# Shaping a minibinder for a thioesterase family protein

The starting design is a 65-residue minibinder that lays a helix and a strand against a thioesterase family protein from Plasticicumulans sp.

Target sequence: MPAPLPPYRCTVEADWTDYNGHLNVAFYVLVFDRATDAALACCGLDGALRESAGSTVFAAECHVSYQRELPGGAPLAVDTQILGLDDKRVHLFHTLGHAEAGWPAASAEFLLLHVDLGSRRVAPWPPAVHARLAAVRSVHERLPVPAQAGRSVQLRRREPQP

Starting design: MDFDEFIKIFIKPLKKFKEIVKSGNNKKKSKSVFFKYETEDGSIIKIEASYEKNKLSVHIKVFIN

Predicted complex (target, then binder):
């Protein structure tokens, strides 16, 4: 699918809230981590492939910017943009917002490494996954880059683009 | 990472930093705290939590064993 990735959606669970009834800052990271898994699954790195091929990803670097509190019960949407891709890494940018009101609450950047669990080393993406990531990236690279992207997390050194 | 390790690494230090920022006692130039953890498999996790212009940000780096 060359269109932007579908948003990840969930609801702020009661167990994720602090004494004030707002989403705890650490659980924003949990939401972003789940959004990352959903985005990768859309690109073919789903649970079945991870199990059968011994493929996984590790978040080598993450930066979260918090803008606004989210109350318990709030419906959430996370939009994901691929900002960079090479043969074994992907750079994602997530925007978390209130799904009904539409305002942004936080953003995150993730640098993810593909890891082959058999060798326990960073390894090139499975070819079908790489092709899907590249197809999504080719659409996303035409979008405006978020203003705060790449200031703390980036693919270091110039890498060939797929 | 299991949930107990996630709570230990992320939730507790961030709660402490949030308390420091909300107390207003941090009027100095230093608006960051740093945490370092080693997981059971030997990976190193470094966390920087920063407060600037009423915005919280968190930067996490993982050095995989």

The binder's third strand pairs with a target strand: L56, V58, I60 and V62 form backbone hydrogen bonds with target Y66, V64, C62 and A60, respectively. On the binder's first helix, F3, F6, I11 and L14 cover a hydrophobic patch made of target V25, A26, F27 and L30.

All structures and binding effects here are predicted by computer, not measured at the bench. Each round makes swaps in the reference, the best design so far. Residues belong to the binder unless marked as the target's.

## Round 1

Q: What do F6W, I11T, L14E and L56F do together?

A: Predicted binding is reduced, so the starting design remains the reference. All four original side chains touch the target's hydrophobic patch, and the variant cannot be placed reliably. A charged glutamate facing target V25 and A26 is one plausible cost.

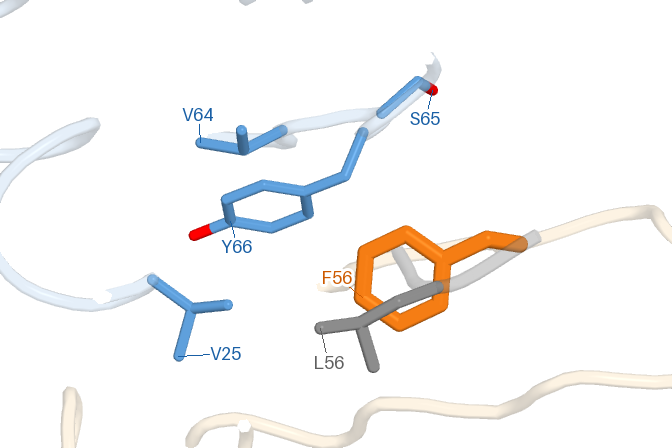
L56F overlaid on the reference pose, with the old side chain gray, the new one orange, and target V25, V64, S65 and Y66 blue. Throughout, dashed lines are the polar contacts of just the one model drawn; a bond that most other predictions lack is treated as absent in the text.

## Round 2

Q: How does the binder fare with L56P and S57K in its third strand?

A: It scores far below the reference, with no dependable pose. S57 only grazes the target, but L56 packs against target V25 and Y66. Proline lacks an amide hydrogen and probably disrupts the backbone pairing with target Y66.

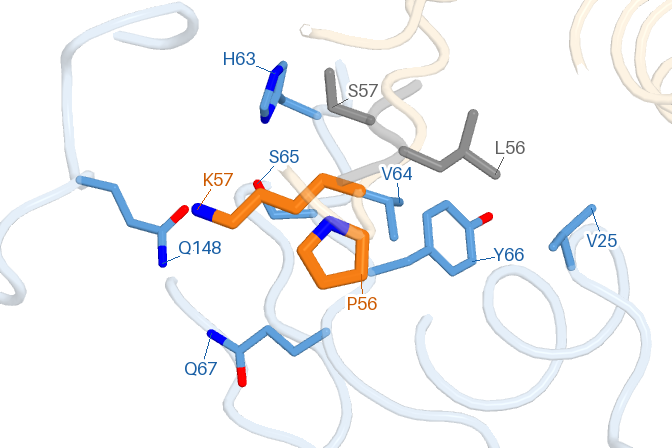
L56P and S57K overlaid on the reference pose, near target V25, H63, S65 and Y66.

## Round 3

Q: What follows from the helix swaps F6L and I11K?

A: Predicted binding is improved, and this becomes the reference. Position 6 gives up its contact with target L30, while position 11 moves from target A26 to F27, where lysine's hydrocarbon stem may suit the ring. Elsewhere, M1 meets target A59, K18 forms a salt bridge with target E69, and K61 no longer sits near the like-charged target R156. Any of these could contribute.

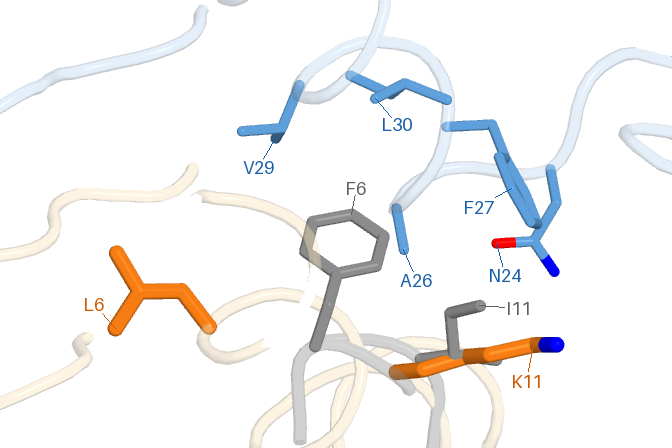
I11K and F6L beside target N24, A26, F27 and L30.

## Round 4

Q: Where do I7V, K18V, S57T and I64M leave the design?

A: Computed binding goes up sharply, and all four swaps are carried forward. V7 adds target F27 to that position's contacts with target A26 and L30. T57 rests against target H63 and S65, which serine only brushed, and threonine's branching generally suits strands. V18 loses the salt bridge but still touches target V25, and loop residue M64 stays against target F58. Closer packing may explain the gain, though no single swap can be credited.

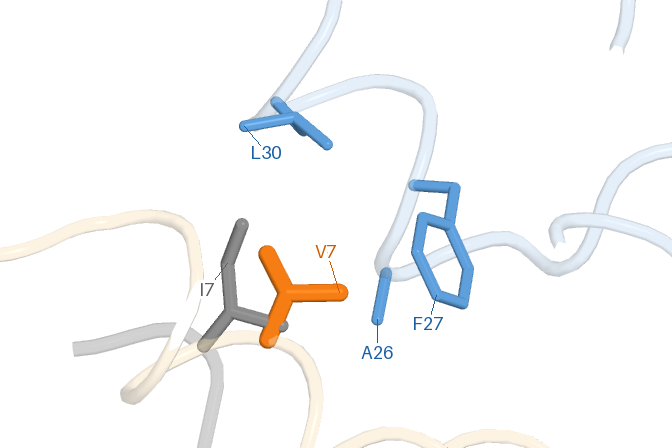
I7V with target A26, F27 and L30.

## Round 5

Q: What happens with V7I and L56K?

A: Predicted binding is greatly reduced. K56 loses leucine's packing against target V25 and Y66 and its backbone hydrogen bond, while I7 trades target A26 and F27 for V29. The binder shifts, with V58 now pairing with target Y66, and D4's salt bridge to target R34 breaks. A charge at a hydrophobic site may be displacing the strand.

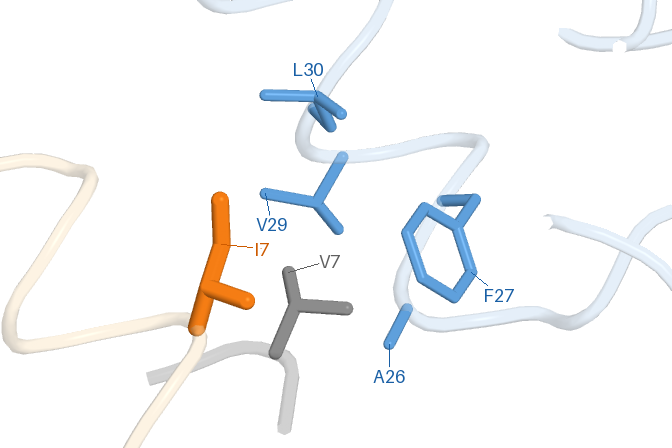
V7I among target A26, F27, V29 and L30.

## Round 6

Q: How do F10A and L14A, both in the helix, compare with the reference?

A: The variant scores far below it, and its placement is uncertain. F10 only skims target A26, whereas L14 covers target V25 and A26. Alanine is probably too short to replace that hydrophobic cover.

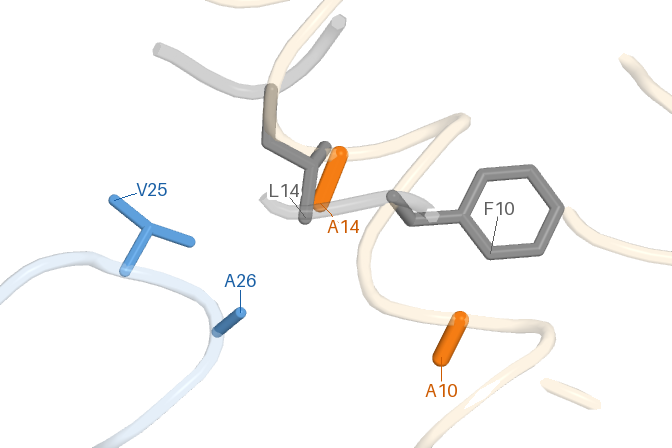
L14A and F10A facing target V25 and A26.

## Round 7

Q: What is the effect of K11F with M64I?

A: Computed binding goes down steeply, and no clear pose emerges. In the reference, K11 lies against target F27 and makes a backbone hydrogen bond to target N24, while M64 touches target F58. Isoleucine reached that same ring in earlier designs, so the bulky F11 is a suspect, but the effects cannot be separated.

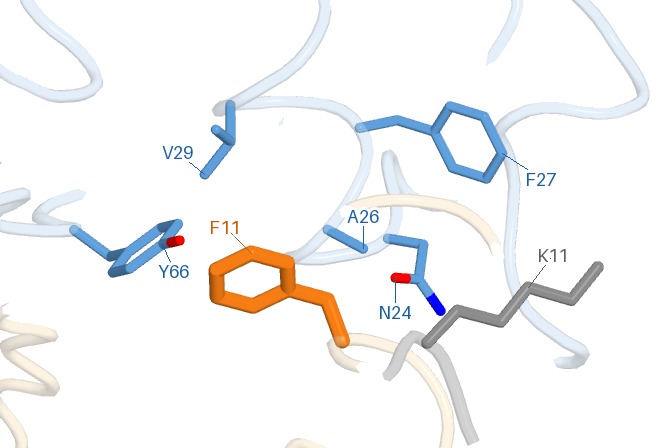
K11F near target N24, A26 and F27.

## Round 8

Q: What comes of G24V, K55H, V58A and V62I?

A: Predicted binding is much reduced. A58 keeps its backbone bond but leaves target Y66, and I62 keeps its own but stops packing against target A60. H55 gains a hydrogen bond to target S65, while loop position 24 stays off the interface. The binder shifts and F3 loses target V29, D33 and A59, so lost packing may outweigh the new contacts.

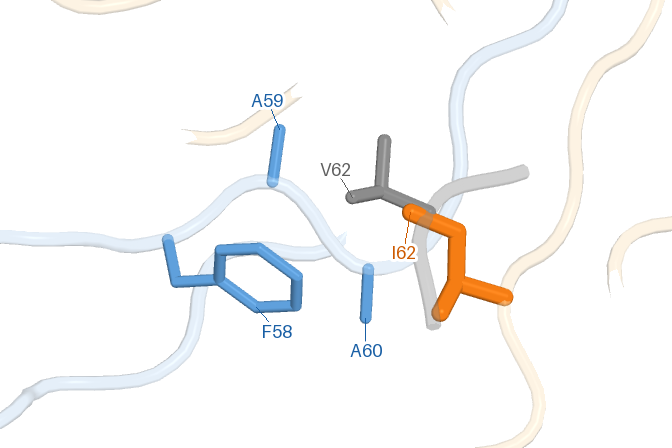
V62I beside target F58, A59 and A60.

## Round 9

Q: How does the design respond to V58F, H59R, I60L and M64R?

A: It scores far below the reference and finds no reliable position. The swaps disturb V58 on target Y66, I60 on target V29 and C62, M64 on target F58, and H59's hydrogen bond to target E61. The added bulk and charge may fit poorly along the paired strands.

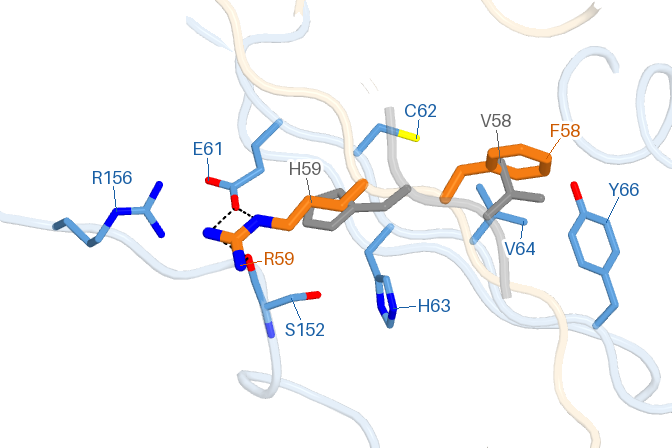
H59R and V58F with target E61, H63, V64 and Y66.

## Round 10

Q: What about F3V, D4E, H59Y and K61L?

A: Computed binding goes down a long way. The reference sets F3 against target V29, D33 and A59, D4 against target R34, and both H59 and K61 against target E61. The variant has no trustworthy pose, but shrinking F3 and replacing that glutamate's partners are both plausible costs.

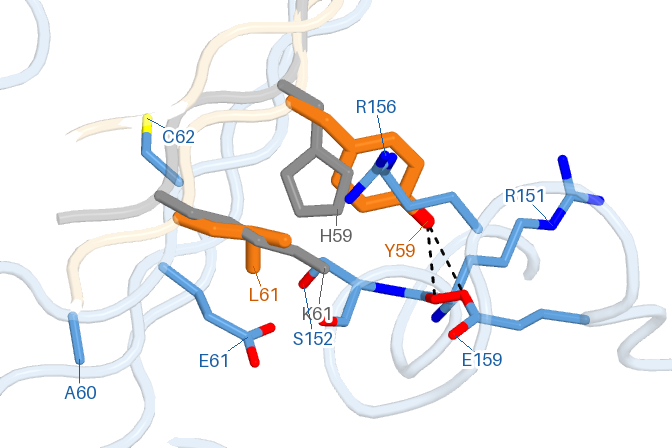
H59Y and K61L near target E61, S152 and R156.

## Round 11

Q: What results from F3I and V58A?

A: Predicted binding is strongly reduced. I3 keeps target V29 and D33 but exchanges target A59 for L30, and A58 no longer reaches target Y66. D4's salt bridge to target R34 also goes. Both smaller side chains may leave their sites underfilled.

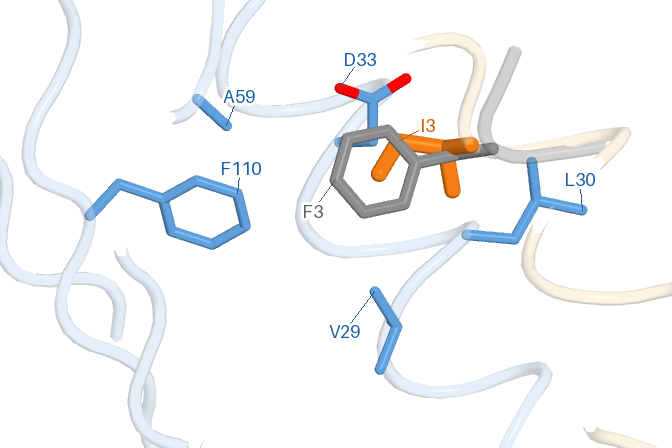
F3I among target V29, L30, D33 and A59.

## Round 12

Q: How do F3Y and V62K fare?

A: The pair scores far below the reference. Y3 retains only target V29, and K62 stops packing against target A60, though their backbone bond holds. The helix also loses links to target D18, N24 and R34. A hydroxyl and a charge may be unwelcome where nonpolar side chains sat.

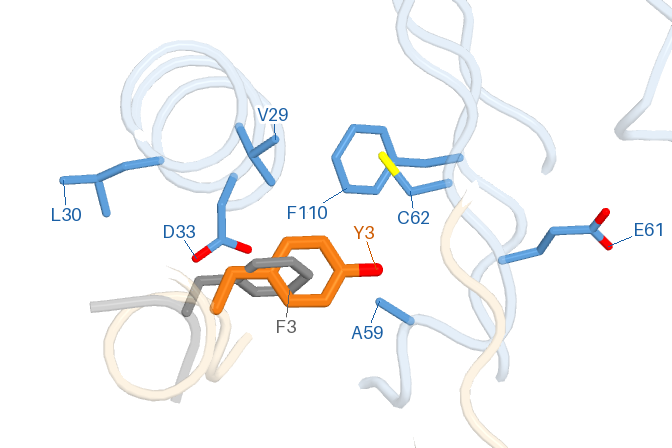
F3Y with target V29, D33, A59 and F110.

## Round 13

Q: What do L14Q and L56E change?

A: Computed binding goes down heavily, leaving the pose unresolved. Both leucines touch target V25, one from the helix and one from the strand. Polar replacements probably pay to shed water there without gaining good partners.

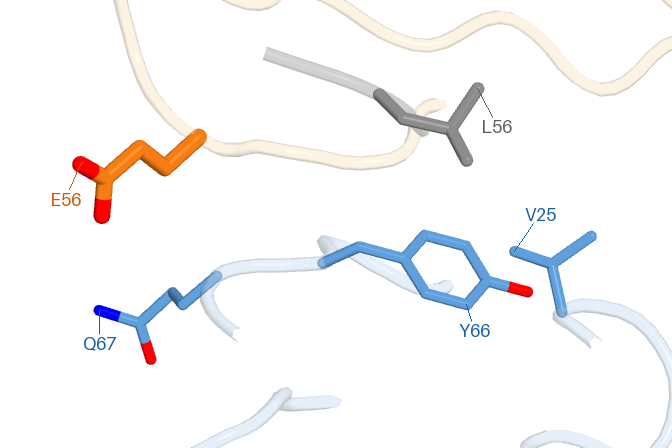
L56E overlaid on the reference pose, near target V25, Y66 and Q67.

## Round 14

Q: Where does a variant with D4V and F10Y land?

A: It scores below the reference. V4 cannot form the salt bridge with target R34 and only grazes target L30, a likely cost. Y10 has no lasting target contact, and K11's hydrogen bond to target N24 disappears.

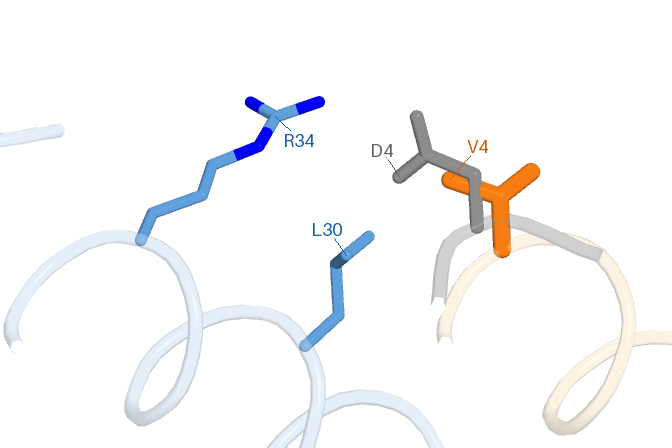
D4V beside target L30 and R34.

## Round 15

Q: What is the result of I47L with V62I?

A: Predicted binding is improved, making this the new reference. L47, on the second strand, stays off the interface. I62 keeps target F58 and the backbone bond to target A60, though it stops packing against that alanine. F3 gains target F110 while V18 loosens from target V25, so a subtle resettling may be responsible. V62I also appeared in round 8, which suggests that the drop there depended on its companions.

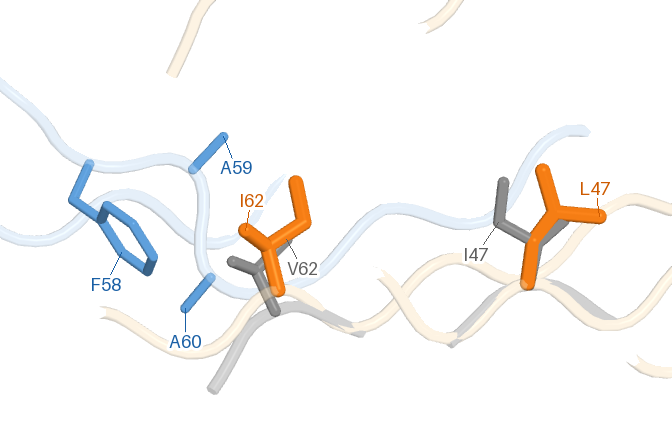
V62I and I47L, with target F58, A59 and A60.

## Round 16

Q: How do E38I and A49F, on the first and second strands, affect the design?

A: Computed binding goes down sharply, with no credible pose. Neither original residue holds a target contact, so the interface does not explain this. The binder's own fold may be disturbed.

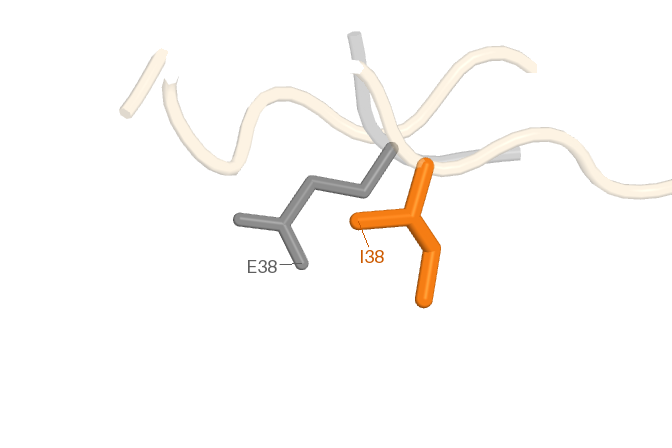
E38I overlaid on the reference pose, with no target residue close enough to draw.

## Round 17

Q: What happens when S32I accompanies V58A?

A: Predicted binding is greatly reduced. Position 32, on the first strand, stays clear of the target, and this time A58 keeps both the backbone bond to target V64 and the packing against target Y66. The contacts do not account for the loss.

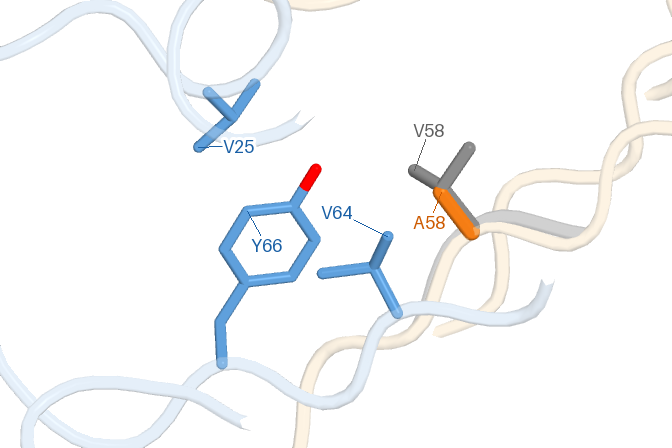
V58A near target V25, V64 and Y66.

## Round 18

Q: What do V18R and S43D bring?

A: The variant scores far below the reference. D43, on the second strand, gains a salt bridge with target R120, but R18 loses valine's light touch on target V25. K11, L14 and I60 also lose contacts with target N24, A26 and V29, respectively. The new charge pair apparently cannot compensate.

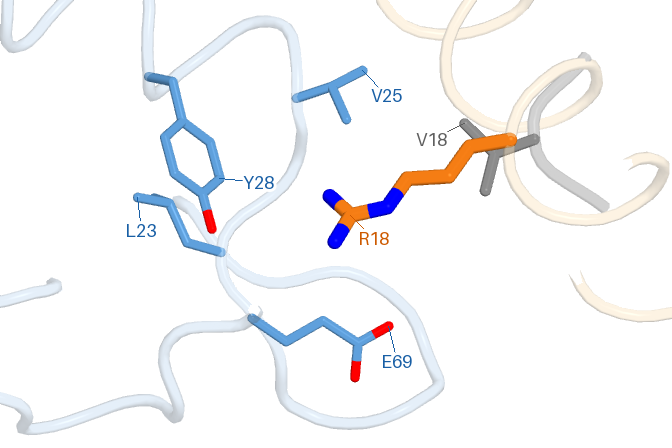
V18R with target L23, V25, Y28 and E69.

## Round 19

Q: How does V18R fare alongside V58A?

A: Computed binding goes down steeply, and the binder cannot be placed with confidence. The two valines lie by target V25 and Y66, so adding charge and trimming a side chain may both weaken this hydrophobic region.

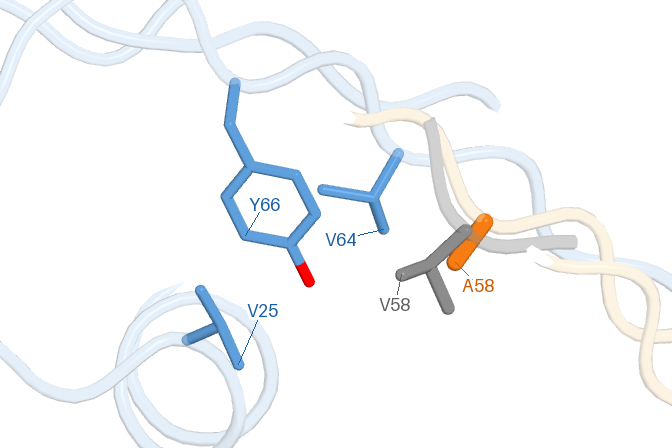
V58A beside target V25, V64 and Y66.

## The best design

The design from round 15 scores far above the start and has a confidently predicted interface. It carries F6L, I7V, I11K, K18V, I47L, S57T, V62I and I64M.

Final sequence: MDFDELVKIFKKPLKKFVEIVKSGNNKKKSKSVFFKYETEDGSIIKLEASYEKNKLTVHIKIFMN

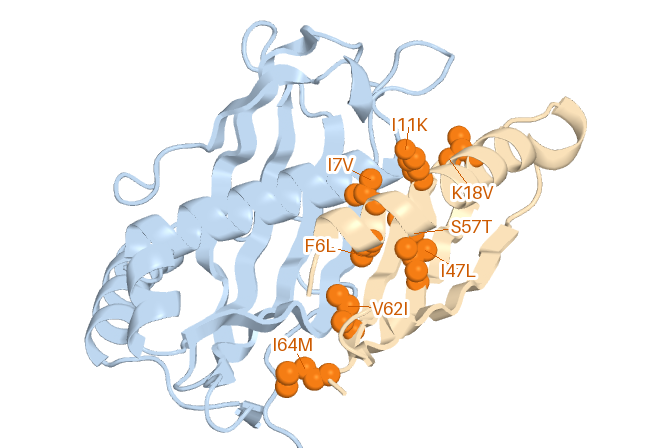
The final complex, with the target pale blue, the binder pale orange and side chains that differ from the start as orange spheres.

## What this target wants

The predictions favor a strand whose backbone pairs with target A60 through Y66, carrying aliphatic side chains at L56, V58, I60 and I62. Between them, polar T57, H59 and K61 meet target S65, H63 and E61, and just beyond, M64 covers target F58 and V115.

On the helix, they favor phenylalanine at position 3, against target V29, D33, A59 and F110, with nonpolar V7 and L14 over target V25, A26 and F27. Lysines complete the interface: K11 meets target N24, K15 target D18, and K22 target E69.

Swaps to avoid include proline or charge at position 56, small or polar residues at 14, replacements for F3, alanine at 58 and arginine at 18. Every variant containing one has reduced predicted binding, but each comes with other swaps, so these individual preferences remain inferences.